The binder covers a patch of a DUF559 domain-containing protein from Alphaproteobacteria where strands lie beside helices, forming a largely nonpolar surface with charged side chains around its rim.

Target sequence: MSLPEVKLWRVLRQRPEGLKFRRQHPCGPYVADFYCHEARLVIEVDGEAHNRGNSPQRDEQRDDWFSAKGLTVLRIPAVAILNELDAAVMGIMTTAKGQIGED

Starting binder: NEDLRILRRVVDIAVKSSEKEFIREVRKNEKFIKKLAELFKKSEDKKYRRGWLLLYNLFFNAKRSPKRARKQARLLRRALRQ

Folding the sequences together gives this model.
């Protein structure tokens, strides 16, 4: 895992607000950086390590696959995790709670 | 200040308008995508701070997937209305 992923995992592993997150979660032909089943939320760290060799078309195909399975993809800038971790976590928790509140 | 005016307009539309109108306004402000999300993220008002990542993702999806953009617009509007 990259440094942003290590930093984010240190918070998410604590089950903030009772929500369980998994790291490096297999989802069909893809591996999600983080995943919250209760919120049907896939978390993708957007930045330096994940941009190697990837094309916009392949990222869109991946996101389309997740969406077709009823999963919401949340892309998080790596720099926000490194520099403003509390804001990154707040953004994740806001999204997760919003997802759980939808029927 | 033009940035603050655009921010207030996007927030007003997010709260008061249809999802379609909100996504259209987001697209019109594409060159401000990172700036608008940064203004939310740095805001002392928790209402705006908690919505910053949804706004970031809304700009990312606005041209790529209307379905994903609508989902994020809906979630952002909920966060802003609290």
């Amino acid at each position: 895992m990259s440094l942003p992923e290590v930093k984010l995992w240190r918070v998410l592993r604590q089950r903030p607000e009772g929500l369980k997150f998994r790291r490096q979660h297999p989802c069909g032909p893809y591996v999600a950086d983080f995943y919250c089943h209760e919120a049907r939320l896939v978390i993708e760290v957007d930045g330096e390590a994940h941009n190697r060799g990837n094309s916009p078309q392949r990222d869109e195909q991946r996101d389309d696959w997740f969406s077709a399975k009823g999963l919401t993809v949340l892309r998080i800038p790596a720099v926000a995790i490194l520099n403003e971790l509390d804001a990154a976590v707040m953004g994740i928790m806001t999204t997760a709670k919003g997802q759980i509140g939808e029927d | 200040n033009e940035d603050l005016r655009i921010l207030r307009r996007v927030v007003d539309i997010a709260v008061k308008s249809s999802e379609k109108e909100f996504i259209r306004e987001v697209r019109k402000n594409e060159k401000f995508i990172k700036k608008l999300a940064e203004l939310f993220k740095k805001s002392e008002d928790k209402k705006y701070r908690r919505g910053w990542l949804l706004l970031y993702n809304l700009f990312f999806n606005a041209k790529r997937s209307p379905k994903r953009a609508r989902k994020q617009a809906r979630l952002l509007r909920r966060a802003l209305r609290q």

The binder meets this patch mainly through its fourth and fifth helices. All structures and outcomes here are computed, and none is measured. Swapped residues always belong to the binder, and the partners they touch belong to the target. The starting design is the first running best.

## Trial 1

Q: What do L53M, N57L and R74K do together? Leu53 rests on the target's Leu74, Ile76 and Gly91, Asn57 hydrogen-bonds to the Arg75 backbone, and Arg74 pairs with Glu102.

A: Predicted affinity is far lower, and no reliable binding position emerges. Leucine's side chain cannot make asparagine's hydrogen bond, but any of the swaps could be responsible.

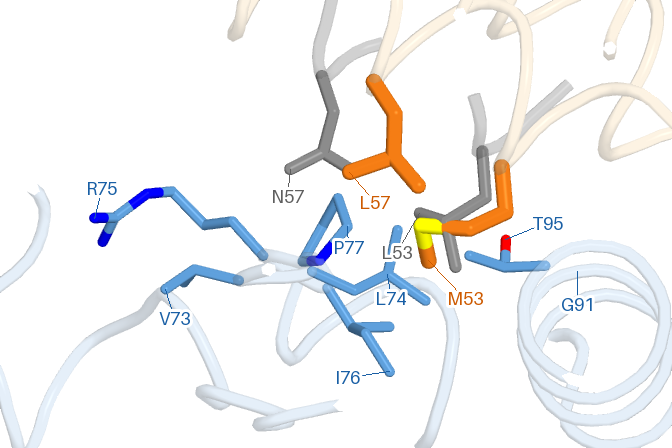
L53M and N57L are overlaid on the earlier pose near target Leu74, Arg75 and Ile76, with old side chains gray, new ones orange and the target blue. Only one of the repeated predictions is pictured each time, with dashes for its possible hydrogen bonds; the text counts only contacts that most of the models share.

## Trial 2

Q: How do L53T, K71R and L75H fare? Leu53 covers the nonpolar patch, Lys71 bonds to Gln99 and Glu102, and Leu75 lies against Gly98, Gln99 and Glu102.

A: The set is predicted to be severely damaging, leaving the binder's placement uncertain. Two leucines become more polar, which plausibly spoils their packing.

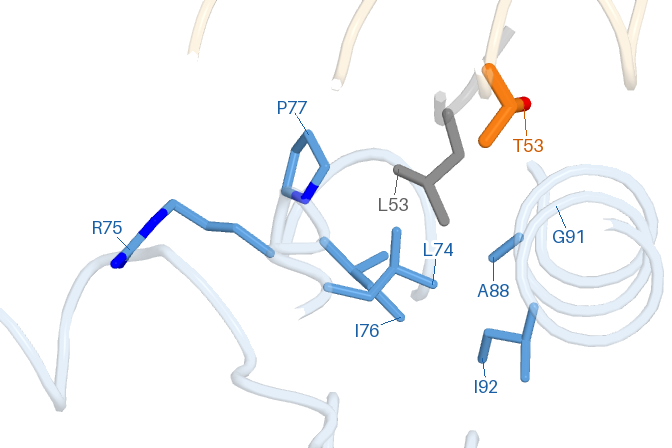
L53T is overlaid on the earlier pose near target Leu74, Ile76 and Gly91.

## Trial 3

Q: What follows from I23V, K41A and F60Y? Ile23 has no steady partner, Lys41 touches Ala87 and forms a salt bridge with Glu84, and Phe60 leans on Arg75.

A: The swaps are predicted to be neutral and are not kept. Ala41 only grazes Ala87, while Tyr60 still leans on Arg75. The binder's Arg49 picks up Glu84, perhaps compensating for the lost bridge.

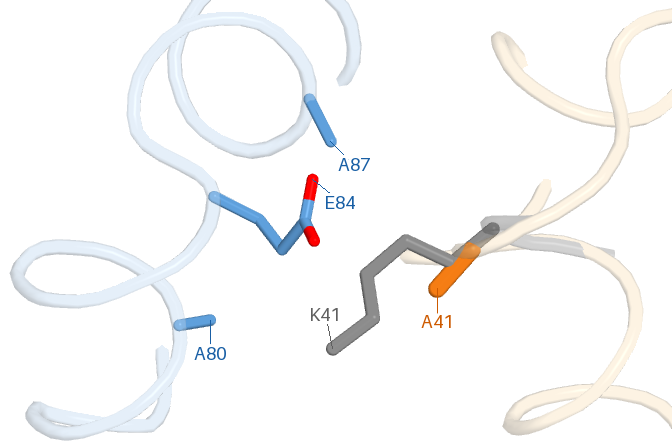
K41A is shown beside target Ala80, Glu84 and Ala87.

## Trial 4

Q: What happens with L53Q alone, replacing the leucine that contacts Leu74, Ile76 and Gly91?

A: The modelled interaction gets much weaker, with no dependable pose. Glutamine's amide needs hydrogen-bond partners, and this greasy spot probably offers too few.

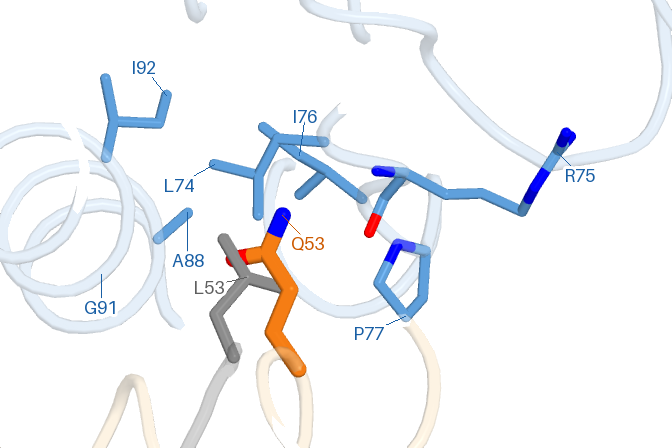
L53Q is overlaid on the earlier pose near target Leu74, Ile76 and Gly91.

## Trial 5

Q: What about K20E, I23V and R77K, at positions with no lasting target contact?

A: The combination is predicted to be beneficial and becomes the running best. The new residues make no steady contact either, so the interface does not explain the gain.

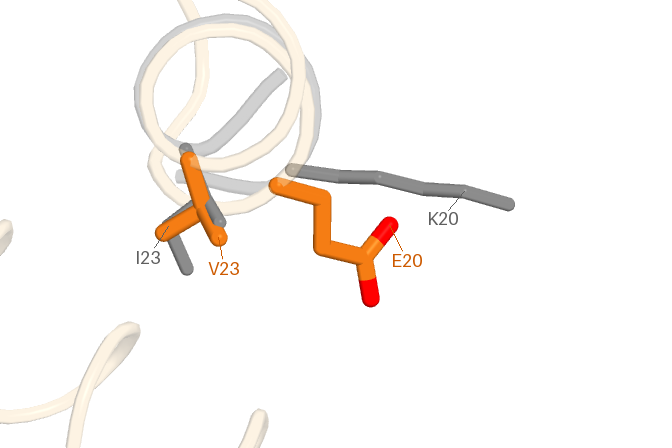
K20E and I23V are shown with no target residue close enough to draw.

## Trial 6

Q: What do K42Y, R78I and A79R bring? Lys42 brushes Glu84, Arg78 touches Gly101 and hydrogen-bonds to the Gly98 backbone, and Ala79 grazes Thr94.

A: Predicted affinity is much lower, and the complex has no trustworthy arrangement. Isoleucine cannot supply arginine's hydrogen bond, though the added bulk at 42 or 79 may also matter.

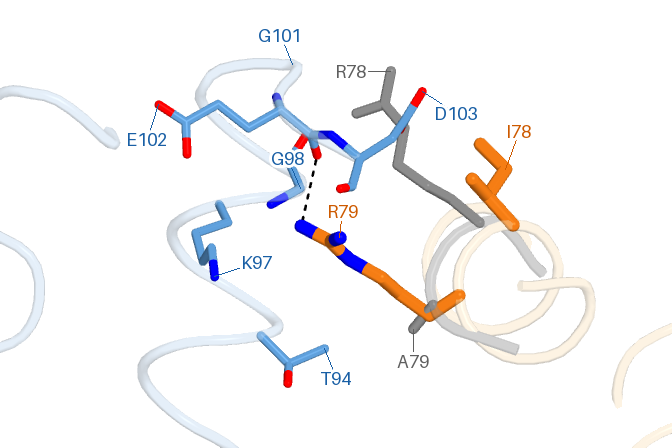
R78I and A79R are shown near target Thr94, Gly98 and Gly101.

## Trial 7

Q: How does the binder respond to L53I, K71F and A79Q? Leu53 sits on Leu74, Ile76 and Gly91, Lys71 hydrogen-bonds to Gln99, and Ala79 just reaches Thr94.

A: These swaps are predicted to be strongly deleterious. Ile53 keeps the same partners, Phe71 lies on Gly98 and Gln99 without the hydrogen bond, and Gln79 has no steady contact. The binder's Lys41 also loses Glu84 and Ala87, and its Arg49 loses Met90, suggesting a shifted fit that cannot be pinned on one swap.

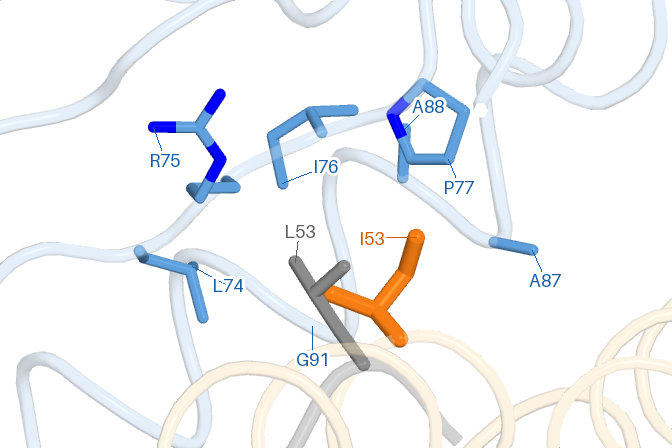
L53I is shown against target Leu74, Ile76 and Gly91.

## Trial 8

Q: What results from R50V, W52F and Y56H? Arg50 contacts Met90 and Thr94. Trp52 covers Pro77, Ala80 and Ala87, hydrogen-bonding to the Ala87 backbone. Tyr56 touches Pro77 and bonds to Asp46.

A: The modelled interaction gets far weaker. His56 keeps both partners, but Val50 trades Thr94 for Gly91, and Phe52, smaller and lacking tryptophan's ring NH, makes no steady contact. The binder's Lys41 and Arg49 lose contacts too. New bonds from its Gln72 to Val73 and Arg78 to Glu102 apparently cannot compensate.

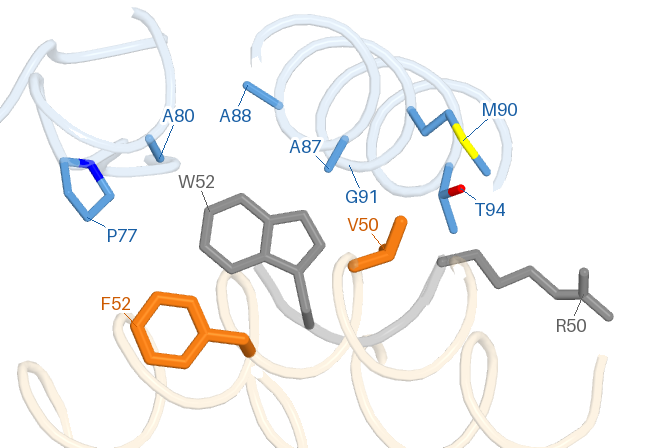
R50V and W52F are shown near target Pro77, Ala87, Met90 and Thr94.

## Trial 9

Q: What is the effect of V11A, at a first-helix position without steady target contact?

A: Predicted affinity is higher, and this variant takes over as the running best. Ala11 has no steady partner either. Alanine favors helices more than valine does, so the benefit may lie in the binder's own fold.

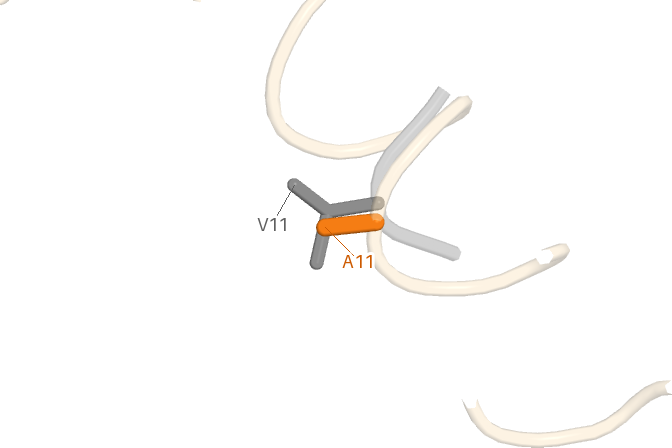
V11A is shown with no target residue close enough to draw.

## Trial 10

Q: Where do R49E, Y56H and R68Q lead? Arg49 rests on Met90, Tyr56 engages Asp46 and Pro77, and Arg68 touches Asp63 and forms a salt bridge with Asp64.

A: Together they are predicted to be very damaging. Glu49 stays on Met90, His56 has no lasting contact, and Gln68 moves to Val73, bonding to its backbone. The binder's Lys71 loses its bond to Gln99. Removing positive charge near an acidic rim may contribute.

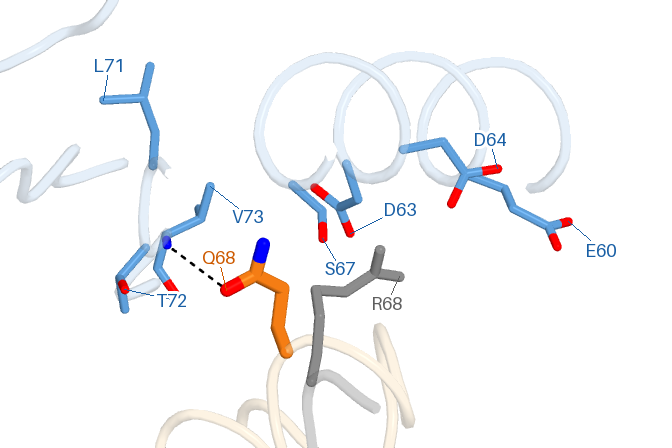
R68Q is shown near target Asp63, Asp64 and Val73.

## Trial 11

Q: What happens when L53Q accompanies R64A? Leu53 occupies the nonpolar patch, while Arg64 lightly touches Glu60.

A: The pair is predicted to be highly deleterious, with no settled pose. L53Q did similar harm alone, so little can be inferred about R64A.

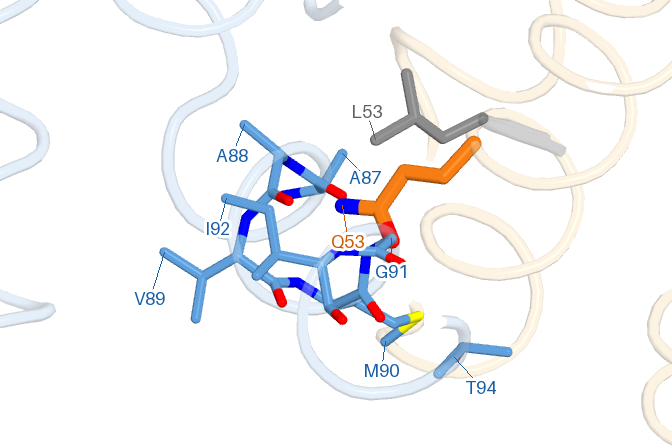
L53Q is overlaid on the earlier pose near target Ala88, Gly91 and Ile92.

## Trial 12

Q: What does L53K do in place of the leucine lying on Leu74, Ile76 and Gly91?

A: Predicted affinity is far lower, and the binder finds no convincing position. Burying a charge against nonpolar residues is probably too costly.

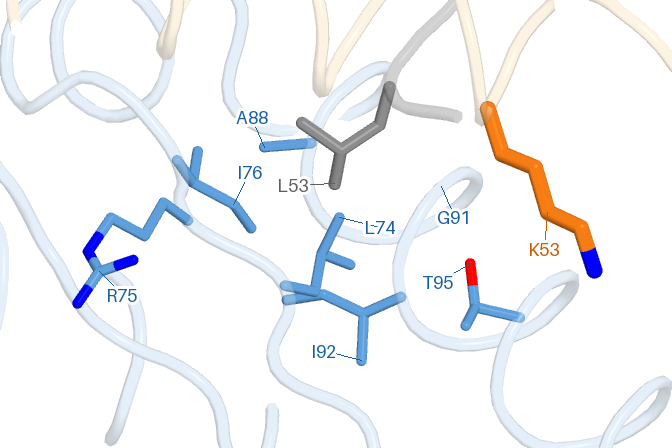
L53K is shown near target Leu74, Ile76 and Gly91.

## Trial 13

Q: How do L54A and K77R perform? Leu54 presses on Thr95, and Lys77 has no regular partner.

A: The modelled interaction gets much weaker, and its geometry is uncertain. Arginine at 77 was already compatible with a defined pose in the starting design, so lost packing at 54 is the likelier cause, though it is not isolated.

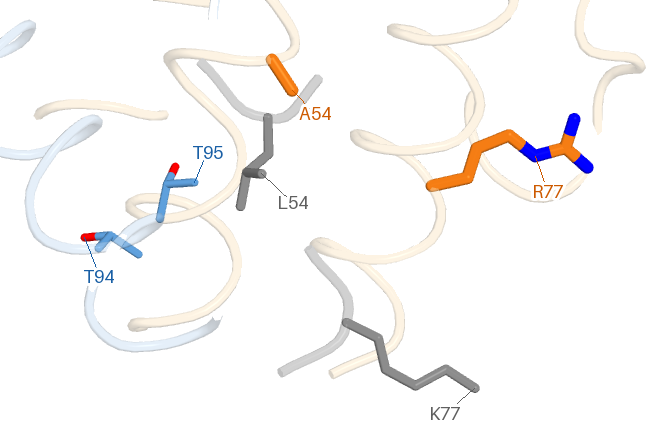
L54A and K77R are shown with target Thr94 and Thr95.

## Trial 14

Q: What comes of N57D, Q72Y and R78H? Asn57 touches Leu74 and bonds to the Arg75 backbone, Gln72 brushes Val73, and Arg78 touches Glu102 and bonds to the Gly98 backbone.

A: The trio is predicted to be severely damaging, and no reliable pose remains. Aspartate lacks asparagine's hydrogen-bond donor and histidine lacks arginine's reach, so both backbone bonds may be at risk.

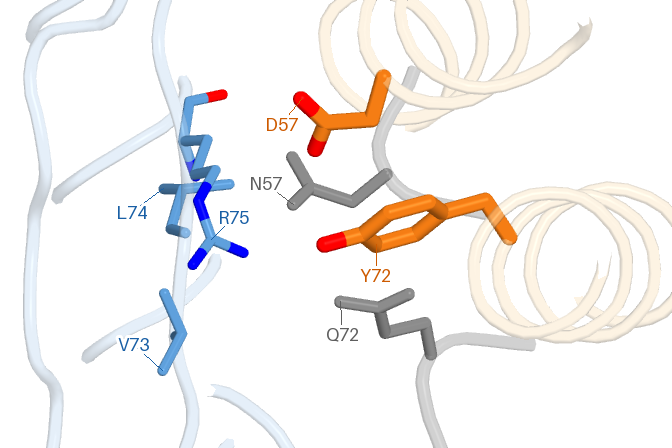
N57D and Q72Y are shown near target Val73, Leu74 and Arg75.

## Trial 15

Q: What does F60N change, replacing the ring that lies against Arg75?

A: It is predicted to be tolerated, and the running best stays. Asn60 has no steady contact, suggesting that the ring contributes little.

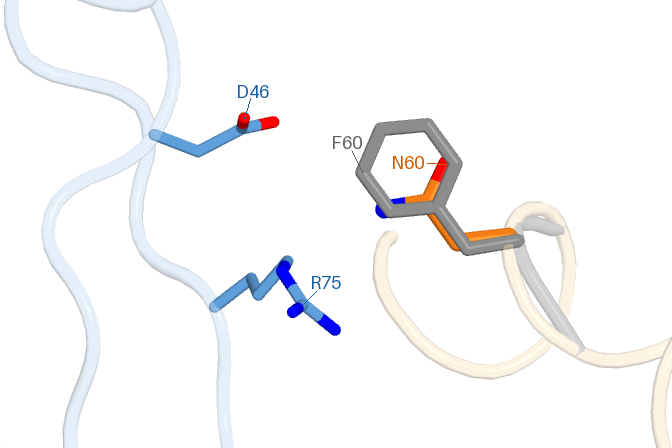
F60N is shown near target Asp46 and Arg75.

## Trial 16

Q: What about L36A with F60R? Leu36 has no steady target contact, and Phe60 rests on Arg75.

A: The pair is predicted to be advantageous and becomes the running best. Arg60 forms a salt bridge with Asp46, despite sitting near the like-charged Arg75. That bridge is a plausible reason, although Ala36, still without a target partner, may share the credit.

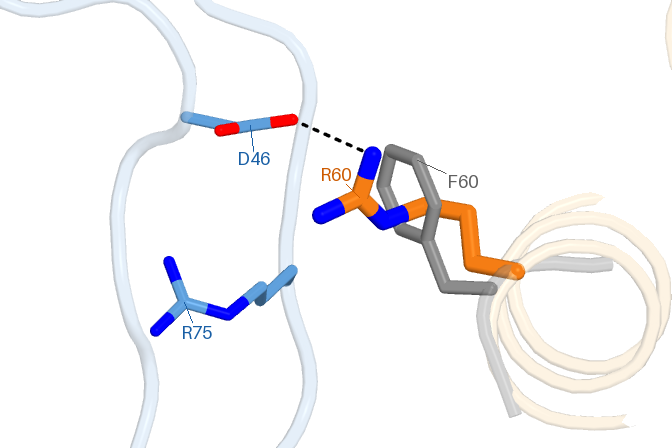
F60R is shown beside target Asp46 and Arg75.

## Trial 17

Q: What does E30P do at a third-helix position lacking any steady target partner?

A: Predicted affinity is about unchanged, and the swap is not kept. Pro30 makes no steady contact. Elsewhere, the binder's Arg60 settles against Arg75 and its Arg68 bonds to Ser67, without evident benefit.

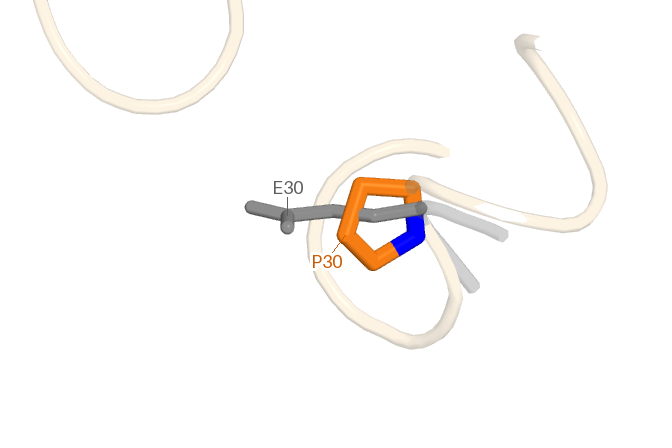
E30P is shown with no target residue close enough to draw.

## Trial 18

Q: How do L7K, E44P and R81K fare, when none of the old residues steadily touches the target?

A: They are predicted to be neutral and are not carried forward. Their replacements also stay off the interface, which probably explains the indifference.

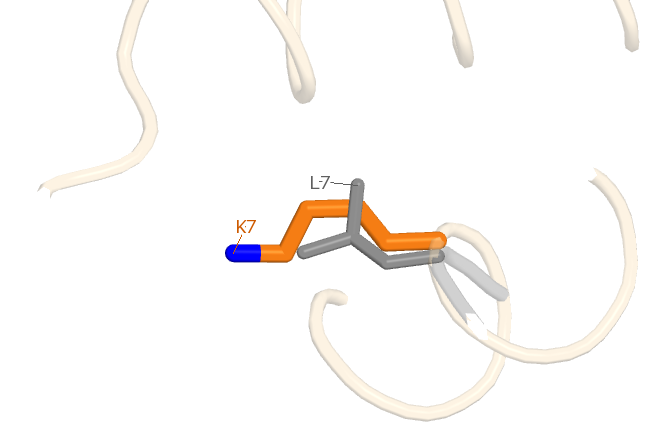
L7K is shown with no target residue close enough to draw.

## What the target wants

The overall best is the design from trial 16, carrying V11A, K20E, I23V, L36A, F60R and R77K. Its predicted affinity is far higher than the start's, and its interface is modelled with confidence.

Final binder: NEDLRILRRVADIAVKSSEEEFVREVRKNEKFIKKAAELFKKSEDKKYRRGWLLLYNLFRNAKRSPKRARKQARLLKRALRQ

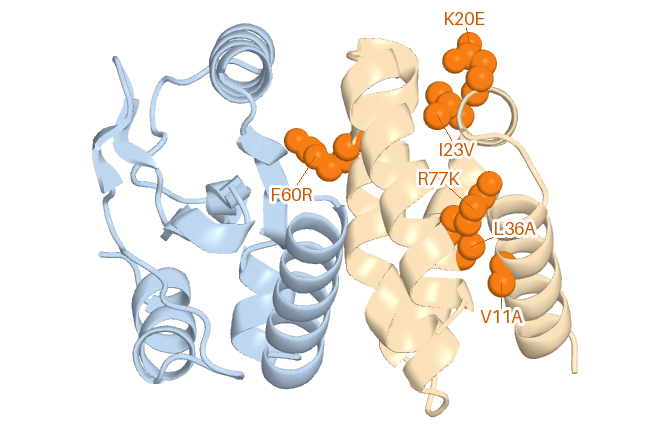
The final complex shows the target in pale blue, the binder in pale orange and the side chains changed from the start as orange spheres.

The predictions favor keeping the nonpolar center of the binder's fourth helix. The clearest case is Leu53, on the target's Leu74, Ile76 and Gly91, where glutamine and lysine are each predicted to be very damaging alone. Evidence from grouped swaps also supports Leu54 on Thr95, the large Trp52 ring over Pro77, Ala80 and Ala87, and Tyr56 on Pro77. It likewise supports side chains that hydrogen-bond to the target's backbone: Trp52 to Ala87, Asn57 to Arg75 and Arg78 to Gly98.

Around the rim, the models favor positive binder residues facing target acids: Arg60 with Asp46, Arg68 with Asp64 and Arg74 with Glu102. Lys41, paired with Glu84, appears more dispensable, and positions away from the interface can offer gains. The predictions argue against putting polar or charged groups at 53, shrinking the central nonpolar side chains, or removing the backbone hydrogen bonds.